# Tuning a minibinder against a GNAT family acetyltransferase

The target is a GNAT family acetyltransferase from Micrococcales.

Target sequence: MAQHAISLSGPLVRLDPSTEDDAPSLWELTDEDLWAGMPSSWPASVDEFTARLRVVIADPGRMAFTVRDTATGEPVGSTTFYDFVPSQRRIEIGSTWYGRQFWGGRTNPATKLLLLTHAFEELHVNRVGLRCDVRNTRSARAIQRLGARPEGILRSHRIAADGTVSDTAYFGITTTEWPDVRAQLEERLLGHEGSRSPR

Starting minibinder: MGNVYSKIIVLAGKEGKEGEVKRLIRNILRKYPKKEEILEDLAYTIKIAIKYAKDKKFKRELRKLLRQAKRLLKKIRRRR

All the structures and binding outcomes here are computed predictions, not measurements.

## The contacts around target P86 and M63

The first step is Y44D, in the binder's third helix. Y44 rests against target P86, R89 and L123 and hydrogen bonds to the L123 backbone. The mutation is predicted to weaken affinity, and the variant has no reliable bound structure. Aspartate is probably too short and polar to replace the ring, so the starting design remains the best design so far.

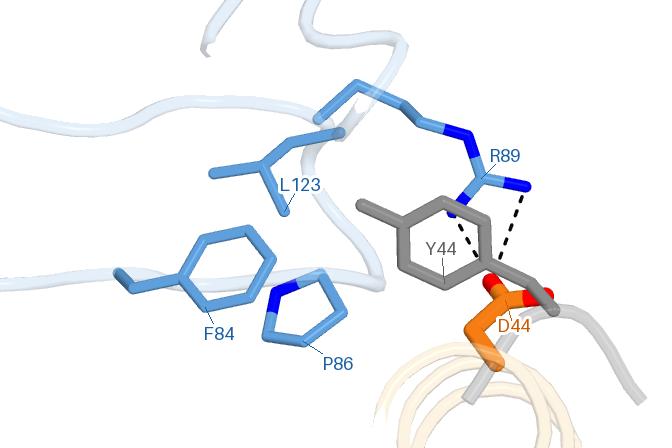
Y44D beside target F84, P86, R89 and L123, with the old side chain in gray, the new one in orange and target residues in blue. Here and below, any dashes link polar atoms that lie close in one sampled model; a bond that most other predictions lack is treated as absent in the text.

V10N, in the binder's first helix, replaces a valine that touches target M63. Predicted binding deteriorates versus the best design so far, and the binder's placement becomes uncertain. A polar amide likely makes a poor partner for a greasy methionine. V10 stays.

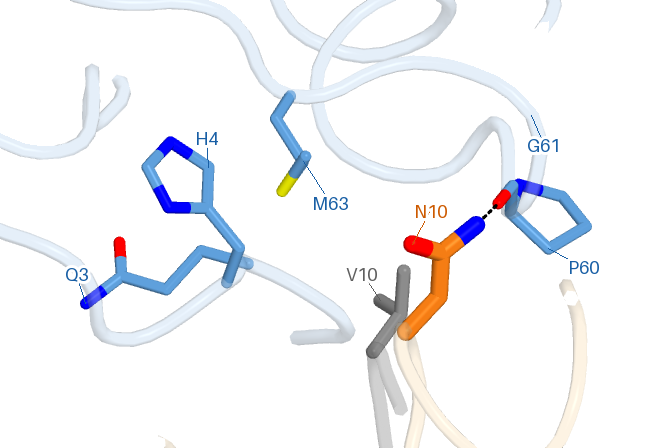
V10N near target Q3, H4, P60 and M63.

Next door, I9V trims one carbon from a binder side chain that meets target F84 and P86. With this mutation, modelled binding gets worse, and no dependable complex emerges. In this design the extra carbon may help span the two target rings, and the step is dropped.

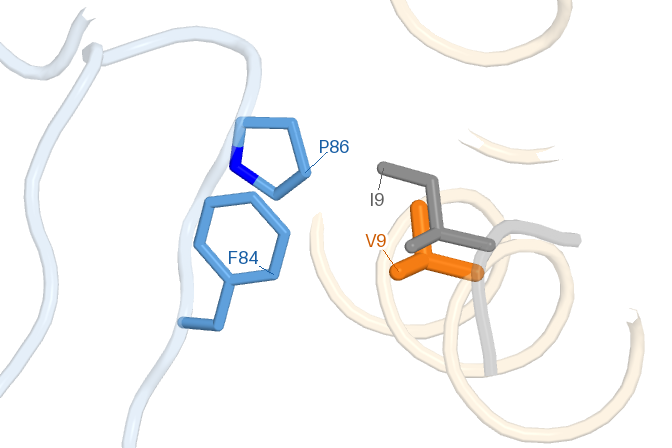
I9V beside target F84 and P86.

## Helix 4 and the helices facing the target

L65Y changes a leucine in the binder's fourth helix that has no lasting contact with the target. Compared with the best design so far, the variant shows about the same predicted affinity. The tyrosine finds no steady partner either, which may explain why. Binder Y52 loses touch with target M63 at no apparent cost, and L65 is retained.

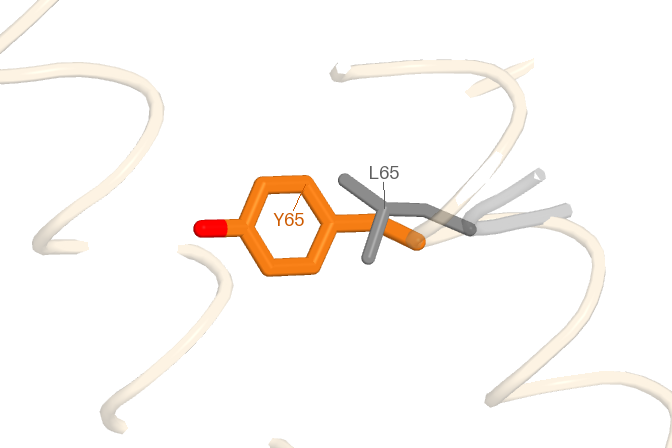
L65Y, with no target residue close enough to draw.

Y5F removes the hydroxyl from a first-helix tyrosine lying against target P86 and S87. With it in place, the binder is expected to bind about as well. F5 keeps the proline contact but not the serine one, while binder V10 gains target H4 and binder Y52 loses target M63. The hydroxyl seems dispensable, but with no gain, Y5 stays.

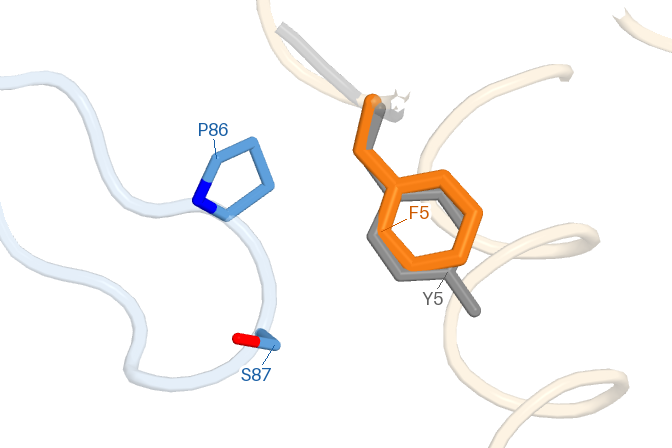
Y5F beside target P86 and S87.

The next step combines Y5H, D41T and I48H. Binder Y5 touches target P86 and S87, while on the third helix D41 meets target S87 and I48 meets target L123. The prediction is a probable impairment, with no trustworthy placement of the binder. Histidines may be too polar for the proline and leucine surfaces, though no single mutation can be blamed. None is kept.

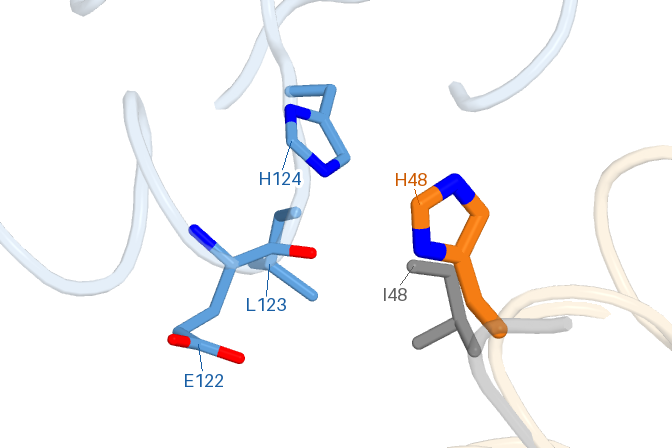
I48H near target E122, L123 and H124.

K70E reverses a charge on the binder's fourth helix, where the lysine has no stable target contact. This leaves predicted affinity essentially as is. The glutamate also makes no lasting contact, so the charge is presumably too remote to matter. K70 remains.

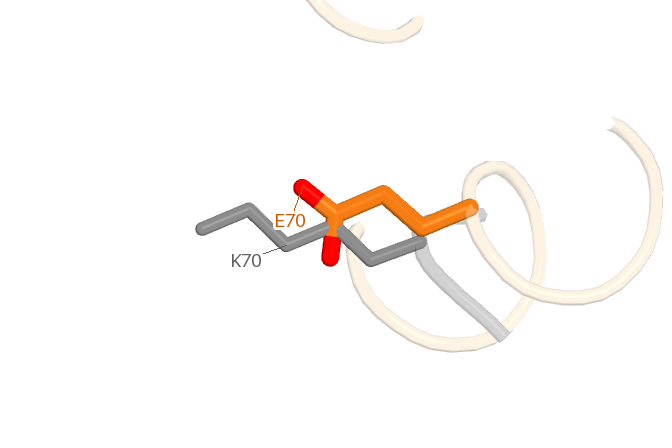
K70E, with no target residue within drawing range.

## Helix 1 and the patch around target S87

G2D adds a side chain near the start of the binder's first helix, where glycine only grazes target P86. Predicted binding improves greatly over the best design so far. D2 nestles against target V85, P86 and S87, and hydrogen bonds to both the backbone and the side chain of S87. Elsewhere, binder V10 gains target H4, while binder Y5 and I9 let go of target S87 and P86, respectively.

The new hydrogen bonds are the likely reason for the gain, since a short carboxylate is well shaped to accept them from a backbone NH and a neighboring hydroxyl. The G2D variant becomes the best design so far.

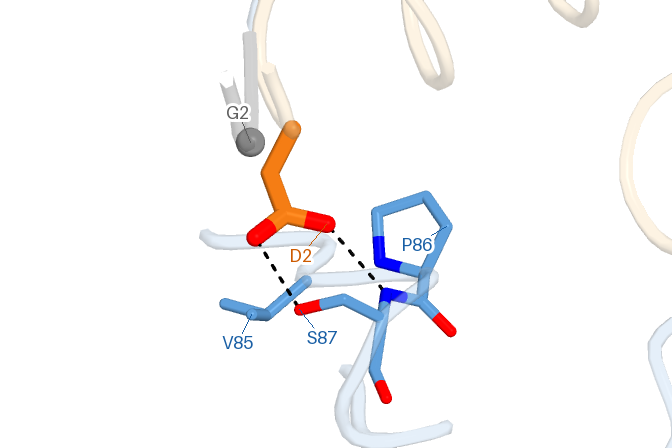
G2D beside target V85, P86 and S87.

S6A takes the hydroxyl off a binder serine that sits against target F84 and P86. Here, computed binding stays about where it was. Alanine touches the same pair, suggesting that a small side chain is enough, with or without a hydroxyl. S6 is kept.

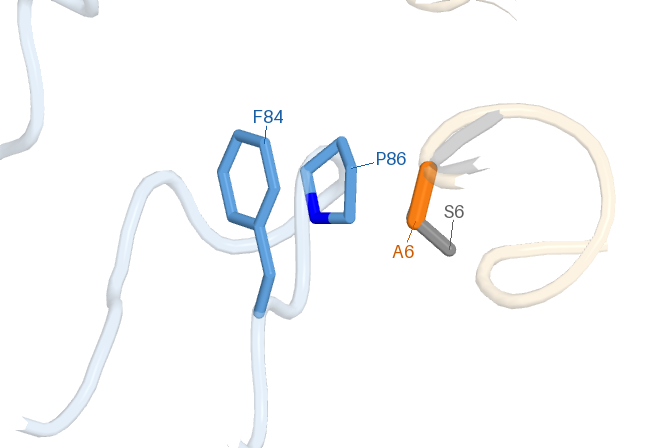
S6A beside target F84 and P86.

D2V, V10S and G13V come together. Binder D2 holds the hydrogen bonds to target S87, V10 touches target Q3, H4 and M63, and G13, in a binder loop, brushes target A5. Against the best design so far, this variant shows a large loss of predicted affinity and cannot be placed reliably. Valine cannot reproduce the aspartate's hydrogen bonds, and serine offers the methionine little nonpolar surface. Either could contribute, and all three mutations are discarded.

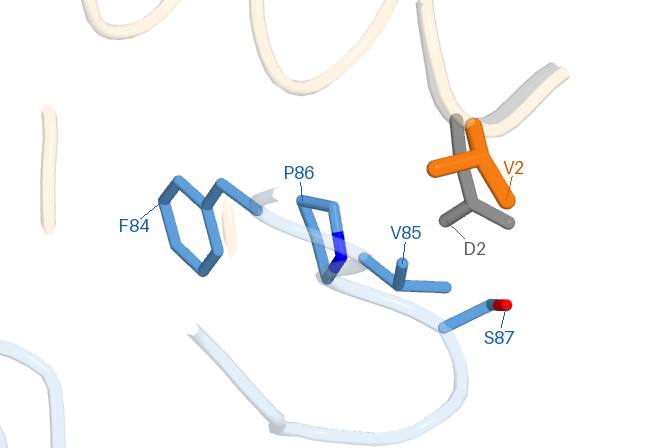
D2V, overlaid on the earlier design's pose, near target F84, V85, P86 and S87.

## Helix 3 and the two sides of the site

Another step brings D2I, G13L and K51Y. Binder D2 bonds to target S87 and G13 skims target A5. On the third helix, K51 forms a salt bridge with target E122 and hydrogen bonds to its backbone and to target H124. With these mutations, the binder is expected to bind far worse, and its position is unresolved. Removing polar anchors on both sides of the site is a plausible cause, though their effects cannot be separated. Nothing carries forward.

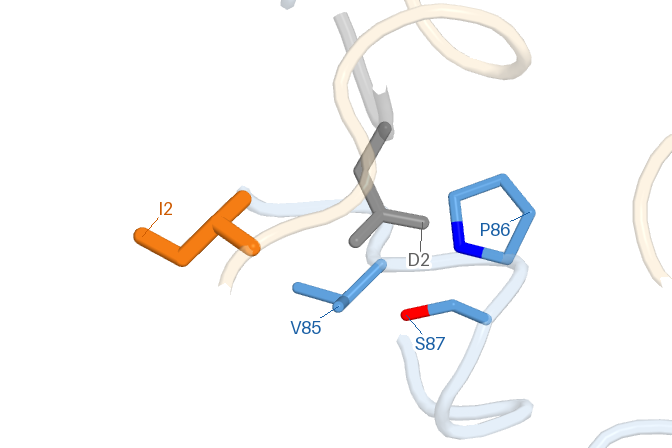
D2I, superimposed on the earlier design's pose, beside target V85, P86 and S87.

L11M, I48T and K51R alter a binder leucine just within reach of target Q3, the isoleucine against target L123, and the lysine bonded to target E122 and H124. The computed result is a severe impairment. M11 has no lasting target contact, and T48 only grazes target E122 and L123. R51 keeps the bond to the E122 backbone but lacks the salt bridge and the H124 bond.

Keeping a positive charge evidently does not guarantee the same interactions. Lost bonds and looser hydrophobic packing may share the blame, and the set is rejected.

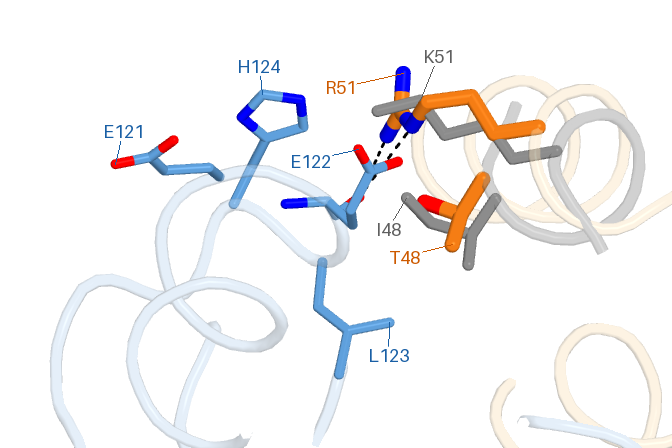
K51R and I48T near target E121, E122, L123 and H124.

Next come S6V, D41W and Y44E. Binder S6 lies against target F84 and P86, and D41 touches target S87 and forms a salt bridge with target R89. Binder Y44 covers target P86 and R89 while bonding to the L123 backbone. Together the mutations sharply weaken predicted affinity, leaving no credible bound arrangement. As with Y44D, an acid replaces the ring, which may again be costly, though added bulk at the other two positions could also hurt. None is retained.

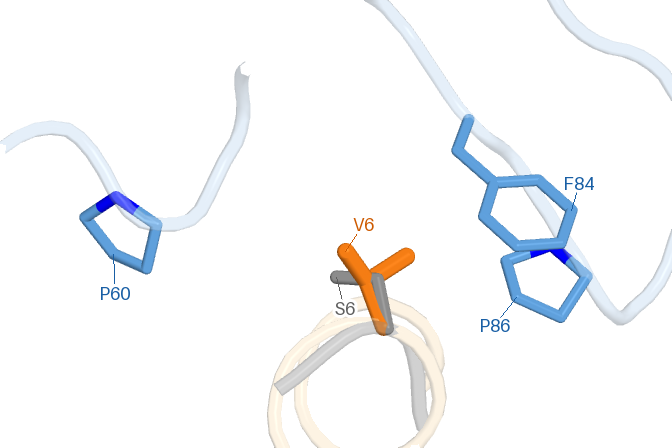
S6V, laid onto the earlier design's pose, near target P60, F84 and P86.

Y5Q, S6D and E40L change the binder tyrosine on target P86, the serine on target F84 and P86, and a third-helix glutamate that scarcely reaches target R89. Modelled binding deteriorates steeply versus the best design so far, and the complex is too uncertain to read contacts from. One possibility is that the target's nonpolar patch tolerates neither a lost ring nor a charge pressed against it. This set is dropped too.

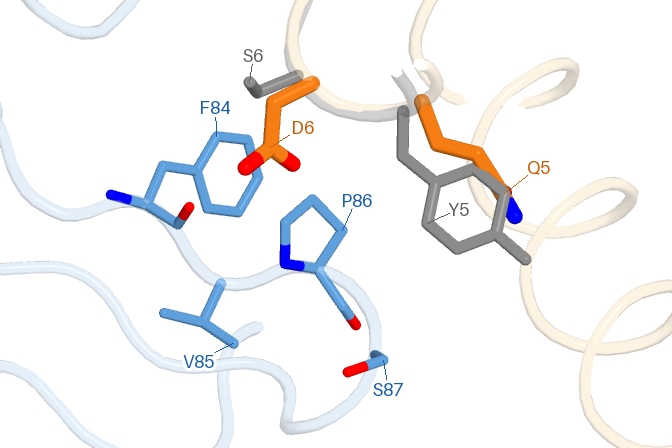
S6D and Y5Q, overlaid on the earlier design's pose, beside target F84, V85, P86 and S87.

## The binder loop and the target's N-terminus

G13Y and K14Q, in the loop after the first helix, arrive with D41T. Binder G13 brushes target A5, K14 touches target Q3 and bonds to the backbone of target A2, and D41 meets target S87 and pairs with R89. For this combination, predicted binding gets worse.

Y13 now lies against target A5 and I6, and Q14 touches target A5 and bonds to the Q3 backbone. T41 contacts target P86 and S87 but makes no salt bridge. Binder K51 shifts its backbone bond from target E122 to E121, while binder S6 and V10 lose target P86 and Q3, respectively. The extra loop contacts may not make up for these losses, and the step is not kept.

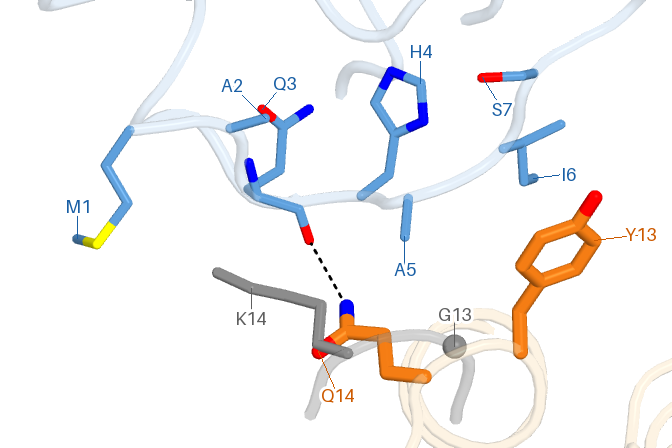
K14Q and G13Y beside target residues M1 through S7.

I9V, K14V and K56E follow. Binder I9 now touches only target F84, K14 engages target A2 and Q3, and K56, on the fourth helix, has no stable target contact. Compared with the best design so far, this variant shows a gain in predicted affinity, and all three mutations carry forward.

V9 still meets target F84, V14 settles against target H4, and E56 has no lasting partner on the target. Binder Y44 picks up target F84, while V10 loses target Q3. The new packing may help, but no mutation can take the credit alone. I9V by itself lowers the starting design's predicted affinity, so its cost here is either offset or reduced, perhaps because position 9 no longer touches target P86 once D2 is present.

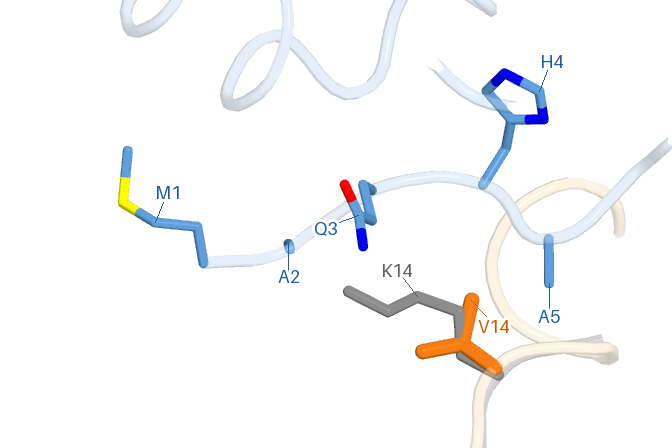
K14V beside target residues M1 through A5.

## The whole interface

The best design overall carries G2D, I9V, K14V and K56E. It has a confidently modelled interface and is predicted to bind far better than the starting design.

Final sequence: MDNVYSKIVVLAGVEGKEGEVKRLIRNILRKYPKKEEILEDLAYTIKIAIKYAKDEKFKRELRKLLRQAKRLLKKIRRRR

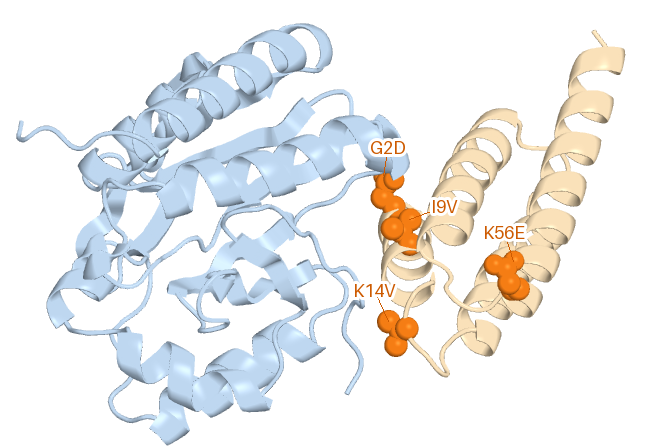
The final complex, with the target in pale blue, the binder in pale orange and the side chains changed by G2D, I9V, K14V and K56E as orange spheres.

The predictions favor a binder with a nonpolar center between polar anchors. The clearest preference is for aspartate at binder position 2, hydrogen bonded to target S87. Binder D41 pairs with target R89, and binder K51 with target E122 and H124, although the evidence for needing these two comes only from combined mutations.

In the center, the favored design covers target F84 and P86 with tyrosine at 44, an aromatic ring at 5, a small residue at 6 and a branched hydrophobic one at 9. Binder valines at 10 and 14 meet target H4, with V10 also reaching M63. Binder I48 and the untested Y52 cover target L123.

The predictions argue against an acid at 44 or a polar residue at 10 and, less directly, against hydrophobic residues at 2 or polar ones at 48. Single mutations on the fourth helix bring no predicted gain, and extra loop contacts appear a poor trade when an established salt bridge is lost along the way.